Binder design against an aphid acetyltransferase

The target was aralkylamine N-acetyltransferase from Aphididae.

Target sequence: MTFMAVSQTGDIMGVILNNIMHRDDEEEDEEDDETCNDNLKFKDIVVLLDKIKREANVFAQYKNVNRILEIKIVTVNEAYRGQGVCKALIDKTKEYALEMGCQMIYVECTSHYSAKAVERLGFQCIYSLAYNDYVNEHGEMVFKTQSPHRGAKVFVLPL

Starting binder sequence: QRKSYSSSYSSKTQKNWFKLIDLLEELEELFEKAKKTGDFSKKTNKKMENVIKEIEEVMEKIDKSQGGKSKVKIIFFEYLELYFVLNQ

Predicted starting complex, target first:
């Protein structure tokens, strides 16, 4: 589901893409049997996100919640920075989530800046994984990020 | 469902925004398919890199159509956010 924020003059100010998670959705325990990847960066990203979603385990933490809206993508036109475009997109997403019978909004943040943005909007952190603690079988950090990107976090907003 | 209010049609900037949305959706689908099938082959990685390149090119076109004083920013994209952090 995609929403756009449009100005009075018809300028697109930002876009949000979201999806709905159901408690009865099948969780695939994918064993990664086939890889021909000499560059594993995309695989490493997918593996991390899969890990944090499983470990956050939002449906186990919130046993009365059966439908969750997940925010997948948010884009903003910097020309409208400071005009509350991100908040407006998320407020519209709250309206949609309530219409669809969702009880919670869920987002995975892998940068400091995205985490800070959702915290300002009242989202609650329910899971955190420091990149320094995310190591391979040789004890080496999988993601060698620069400051201030210290870890991945899962945020929720009860509705 | 897309909701928009528009007083102007057929602008080149508006077309580039819709292309950006389509490319972001395409990249999301590529990551989900790779996750589901376990396919991170060179061919699949090249597809992802080409879509990311197209995303960056379209974002640049939008920026230029706004006089170059402002930029489109991706605030969240669960797969792409970390990719950009690692490739800076």
């Amino acid at each position: 589901m995609t929403f756009m924020a449009v100005s009075q003059t018809g300028d697109i100010m930002g876009v949000i893409l979201n999806n709905i998670m159901h408690r009865d959705d099948e969780e695939e325990d994918e064993e990664d049997d086939e890889t021909c990847n000499d560059n594993l960066k995309f695989k490493d990203i997918v593996v991390l996100l899969d890990k944090i979603k499983r470990e956050a385990n939002v449906f186990a933490q919130y046993k009365n919640v059966n439908r969750i809206l997940e925010i997948k993508i948010v884009t903003v036109n910097e020309a409208y920075r400071g005009q509350g475009v991100c908040k407006a997109l998320i407020d519209k997403t709250k309206e949609y989530a309530l219409e669809m019978g969702c009880q919670m909004i869920y987002v995975e943040c892998t940068s400091h800046y995205s985490a800070k943005a959702v915290e300002r909007l009242g989202f609650q952190c329910i899971y955190s994984l420091a990149y320094n603690d995310y190591v391979n079988e040789h004890g080496e950090m999988v993601f060698k990020t620069q400051s201030p990107h210290r870890g991945a976090k899962v945020f929720v907003l009860p509705l | 469902q897309r909701k928009s209010y528009s007083s102007s049609y057929s602008s080149k900037t508006q077309k580039n925004w819709f292309k950006l949305i389509d490319l972001l959706e395409e990249l999301e689908e590529l990551f989900e398919k790779a996750k589901k099938t376990g396919d991170f082959s060179k061919k699949t990685n090249k597809k992802m890199e080409n879509v990311i390149k197209e995303i960056e090119e379209v974002m640049e076109k939008i920026d230029k159509s706004q006089g170059g004083k402002s930029k489109v920013k991706i605030i969240f994209f669960e797969y792409l956010e970390l990719y950009f952090v690692l490739n800076q």

Every structure and binding outcome described here came from computed predictions, not measurements.

1. The binder mutations Y5T, in a loop, and I52F, in helix 2, were predicted to diminish binding relative to the starting design. Position 5 had no lasting target contact with either side chain, and the new phenylalanine lay against target F42, as isoleucine had. The larger ring may have fitted less well, but the contacts gave no clear cause.

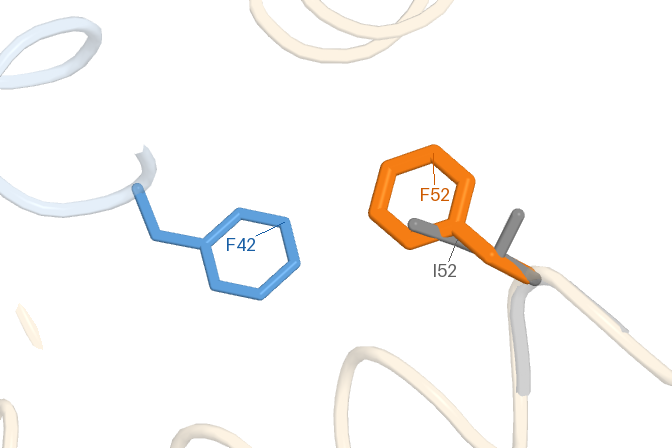
I52F beside target F42, with the old side chain in gray, the new in orange and the target in blue. In every panel, a dashed line is a polar contact in that particular model; the description keeps to bonds found in a majority of the models.

2. Combining I52V with L82K, in helix 3, was predicted to diminish binding sharply. Binder L82 had rested against target I45 and F143, where a charged lysine would plausibly be unwelcome. The variant could not be placed reliably on the target, so its new contacts were unknown.

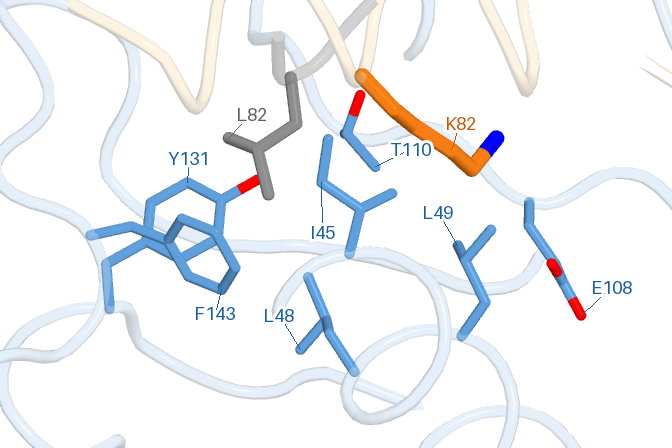
L82K among target I45, L48, L49, Y131 and F143.

3. E25L in helix 1 and E78P at the start of helix 3 were predicted to boost binding. Binder L25 still touched target L17 but lacked the hydrogen bond to target T2. Proline gave up a salt bridge and a backbone hydrogen bond with target K72 and settled against target L49 and E108. It also removed a negative charge near target E70 and E108, so reduced repulsion may have helped, as may the nonpolar match at position 25. Both mutations were carried forward.

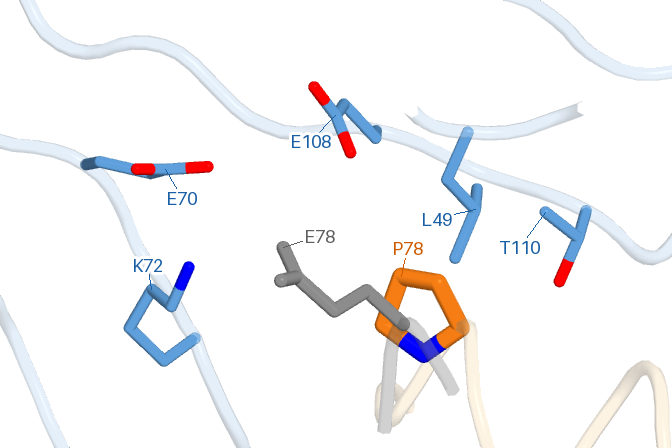
E78P with target L49, E70, K72 and E108.

4. Against the new best design so far, M48I in helix 2 and F77D in the loop before helix 3 were predicted to diminish binding. The positions kept their respective target partners, F42 and I73. Aspartate, however, put a charge against a nonpolar side chain, and binder I52 lost contact with target F42. Either change could have mattered.

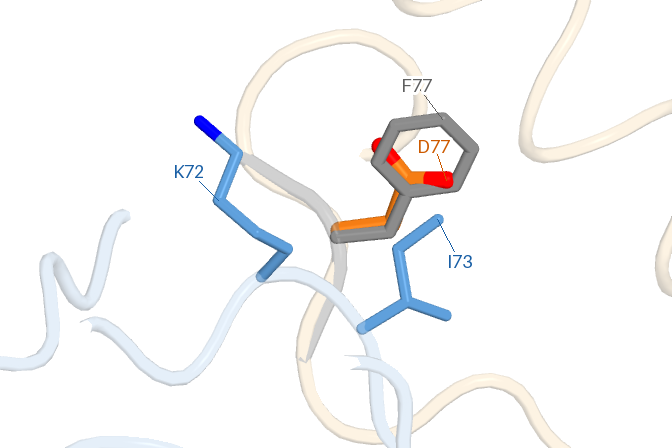
F77D near target K72 and I73.

5. N45S in helix 2 and F76P in the binder's strand left predicted binding about the same. Serine touched target N39 as well as F42. Proline retained a backbone hydrogen bond with target V74 and contact with target V74 and V107, but no longer reached target C109, S114 or V118. The ring's longer reach thus seemed dispensable.

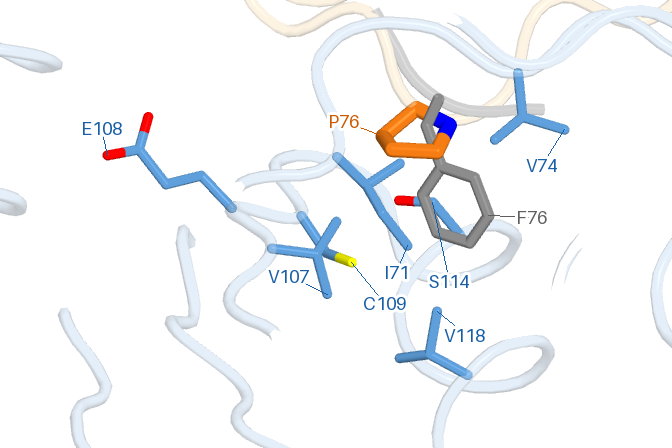
F76P with target V74, V107, C109, S114 and V118.

6. The loop mutation F40Y and the strand mutation K73E were together predicted to boost binding. Tyrosine kept the contacts with target F42, K43 and V46. Binder E73 preserved the backbone bonds to target T75 and V76, while exchanging a salt bridge with target E78 for one with target R81. That pairing may have outweighed the like charge now near target E78, though neither mutation was tested alone. This variant became the best design so far.

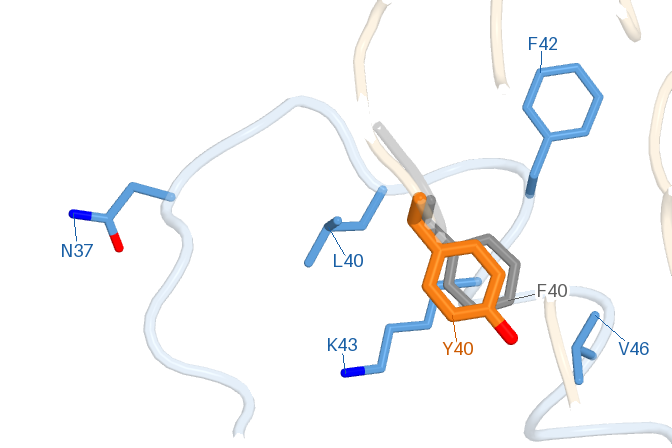
F40Y beside target F42, K43 and V46.

7. L24R in helix 1 with L86F in helix 3 was predicted to diminish binding greatly. Arginine stayed against target I73 and added a hydrogen bond to target T75, while phenylalanine touched target D44 in addition to K41, I45 and F143. Partly burying a charge or accommodating a bulkier ring may have cost more than the added contacts returned.

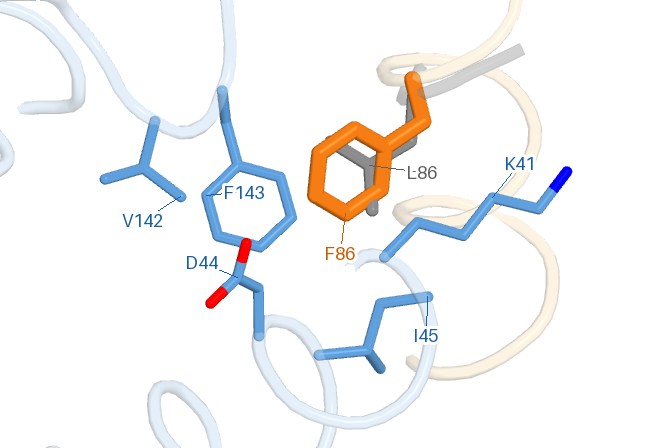
L86F with target K41, D44, I45 and F143.

8. Predicted binding hardly changed with L25M in helix 1 and E81K in helix 3. Methionine, also nonpolar, maintained contact with target L17. Lysine lost the hydrogen bond to target T110 and only grazed target T110 and S111, suggesting that this bond contributed little.

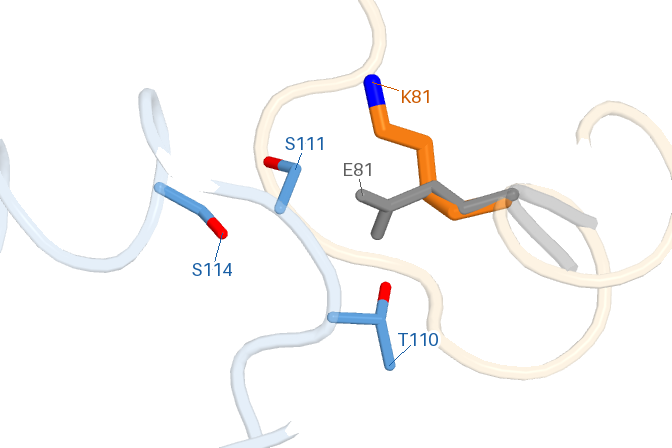
E81K near target T110, S111 and S114.

9. F76V paired with E81I also had little effect on predicted binding. Valine held the backbone bond to target V74 but fell short of target C109, S114 and V118, as proline had. Isoleucine replaced the hydrogen bond to target T110 with simple contact against target T110 and S111.

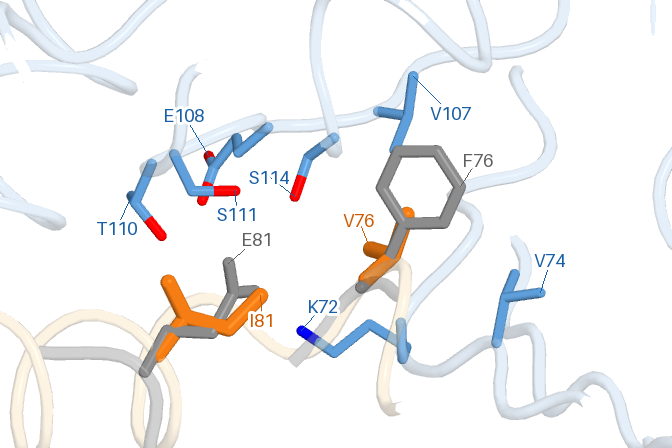
F76V and E81I with target V74, V107, T110 and S111.

10. A variant carrying L24V and, in helix 2, Q66P was predicted to diminish binding. The shorter valine still met target I73, but proline lost glutamine's hydrogen bond to target N77 and found no stable replacement. The missing bond, a disturbed helix or a looser fit at position 24 could each have contributed.

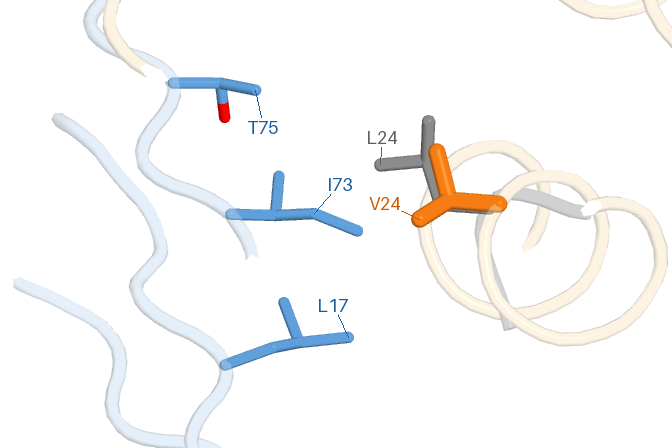
L24V beside target L17, I73 and T75.

11. Two loop mutations, Y9F and S70N, were predicted to leave binding essentially unchanged. Position 9 lost its contacts with target G10 and D11, which therefore appeared peripheral. Asparagine sat against target A79 just as serine had.

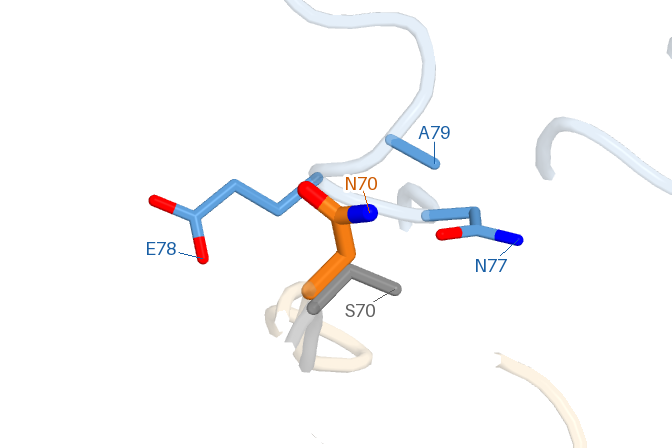
S70N next to target N77, E78 and A79.

12. M48N and L86E were predicted to diminish binding severely. Asparagine remained beside target F42 but offered its ring a smaller, polar partner. Glutamate formed a salt bridge with target K41 and still touched target F143, yet lost target I45. The new charge pair apparently could not make up for replacing two hydrophobic side chains.

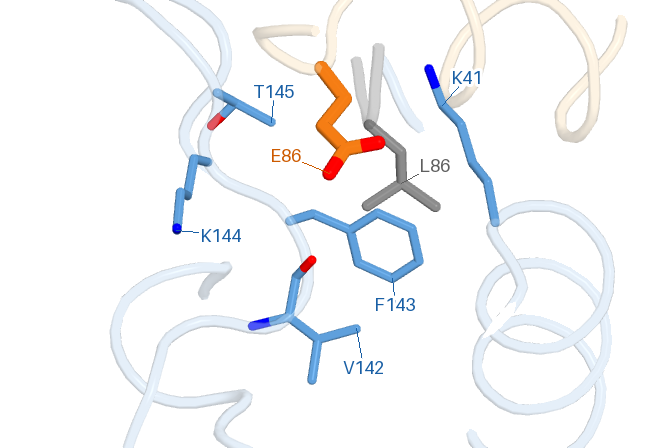
L86E near target K41 and F143, with the old binder laid onto the new pose.

13. With T37I in helix 1 and E81Q, predicted binding stayed about level. Threonine had only brushed target D32, and isoleucine made no persistent contact. Glutamine kept the hydrogen bond to target T110, again suggesting that binder position 81 needed no negative charge.

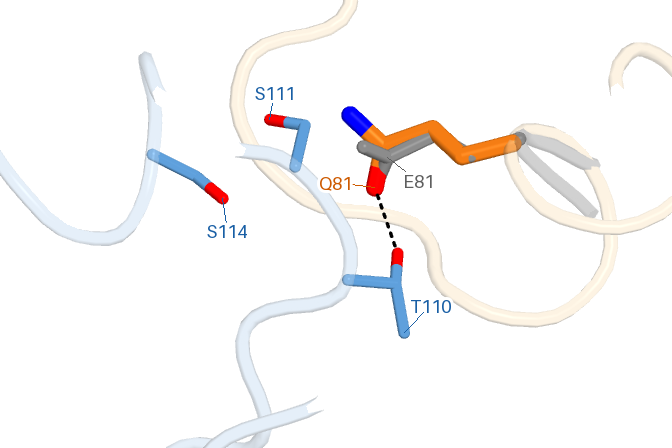
E81Q with target T110, S111 and S114.

14. K71Y, in the loop before the strand, and V85Q, in helix 3, were predicted neither to boost nor to diminish binding appreciably. Tyrosine kept the backbone bond with target E78 and leaned on target E78 and A79. Glutamine left target F143 for target Y131 and T145, and hydrogen-bonded to the backbone of target T110. Losses elsewhere, including binder W17's contact with target V15, may have offset these gains.

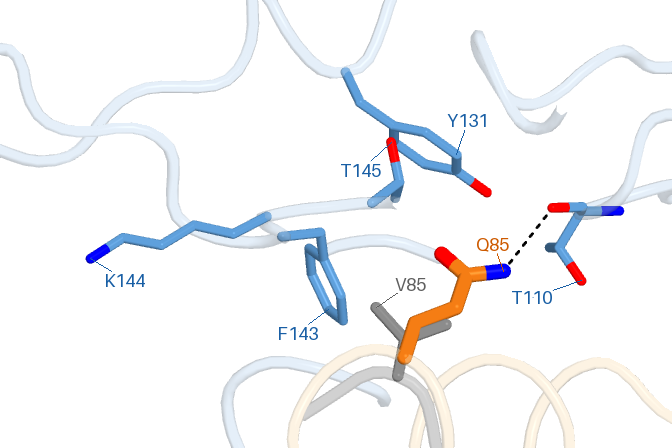
V85Q among target T110, Y131, F143 and T145.

15. Y9W together with V85P was predicted to diminish binding. Tryptophan kept target D11 but lost target G10, and proline no longer met target F143. Earlier variants had tolerated losing these contacts, so a likelier explanation was that proline, which lacks a backbone amide hydrogen, disturbed the later part of helix 3.

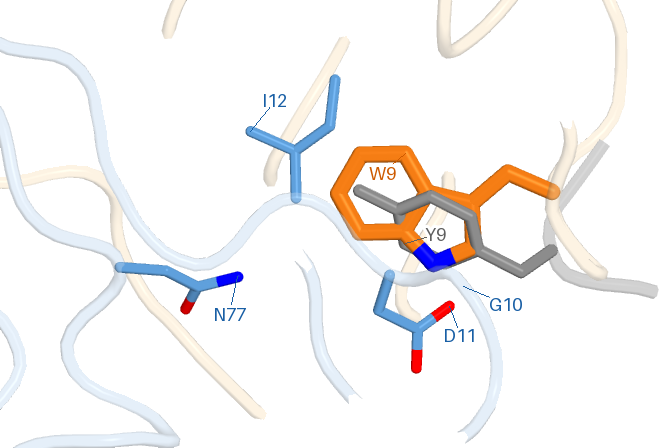
Y9W near target G10, D11 and I12.

16. E28L in helix 1, combined with F76V, made little difference to predicted binding. Leucine lay against target K72 and I73 without glutamate's salt bridge, while binder E32 paired with target K72 instead, perhaps compensating. Valine again preserved the backbone bond to target V74.

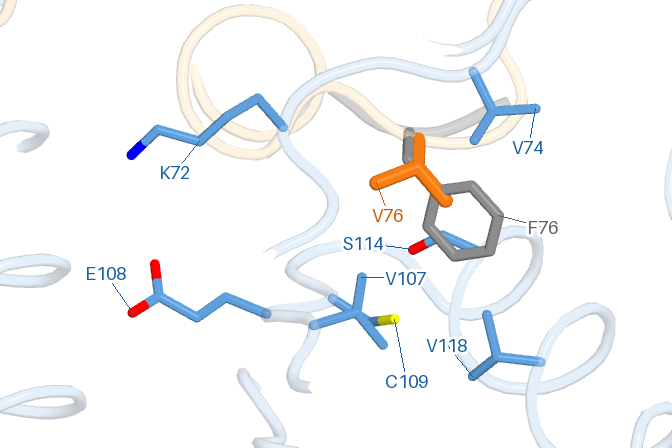
F76V with target V74, V107, C109 and V118.

17. E28W and F76I likewise left predicted binding much as it was. Tryptophan touched target K72 and I73, and this time no substitute salt bridge appeared, suggesting that the charge pair was not essential. Isoleucine behaved like valine, keeping the backbone bond and the contacts with target V74 and V107.

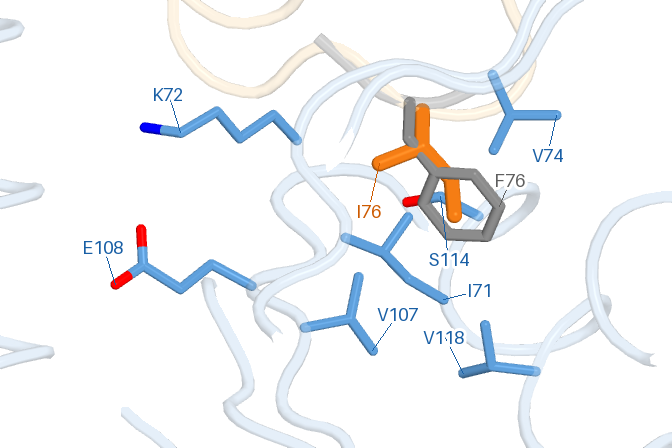
F76I with target V74, V107, S114 and V118.

18. I21V in helix 1 and F77W were predicted to diminish binding strongly. Valine still touched target V15 and tryptophan still touched target I73, so the contacts did not explain the size of the loss. Too little bulk at the first site or too much at the second was possible.

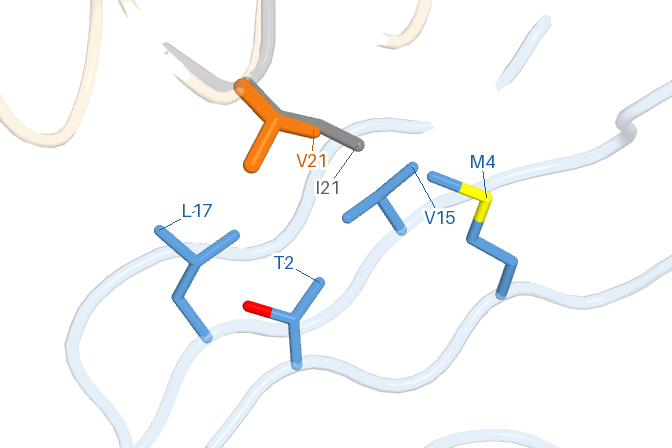
I21V beside target M4, V15 and L17.

The best design overall was variant 6, carrying E25L, F40Y, K73E and E78P. Together, these mutations were predicted to boost binding greatly over the starting design.

Final binder sequence: QRKSYSSSYSSKTQKNWFKLIDLLLELEELFEKAKKTGDYSKKTNKKMENVIKEIEEVMEKIDKSQGGKSKVEIIFFPYLELYFVLNQ

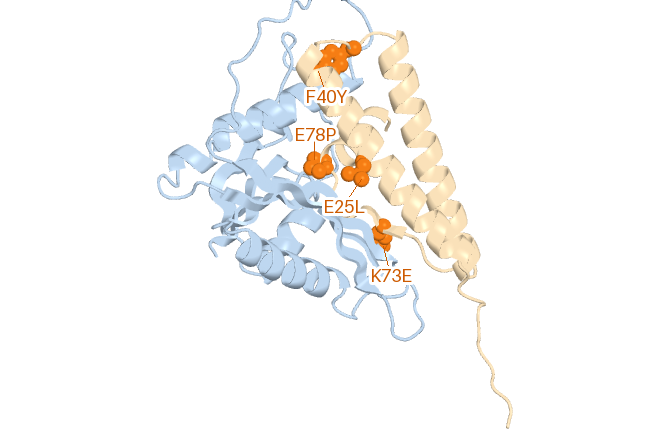
The final complex, with the target in pale blue, the binder in pale orange and the side chains changed from the start as orange spheres.

The predictions favored a binder that paired a short strand with the target's backbone and flanked it with hydrophobic contacts. Binder positions 73, 75 and 76 supplied backbone bonds to target residues V74 to V76. Binder I21 met target V15, binder L24 and F77 met target I73, binder M48 and I52 covered target F42, and binder L82 and L86 lay against target I45 and F143. Every variant that altered one of these hydrophobic binder residues fared worse, although paired mutations left individual responsibility uncertain.

The favored additions came in pairs: leucine at binder position 25 with proline replacing the acid at 78, and tyrosine at 40 with a glutamate at 73 facing target R81. Other binder positions appeared permissive. Position 76 accepted smaller nonpolar residues, 28 accepted leucine or tryptophan, and 81 accepted charged, polar or nonpolar side chains. The predictions argued against proline late in helix 3, and against adding charge or polarity to the main hydrophobic contacts or changing their size and shape, even in return for a new hydrogen bond or salt bridge.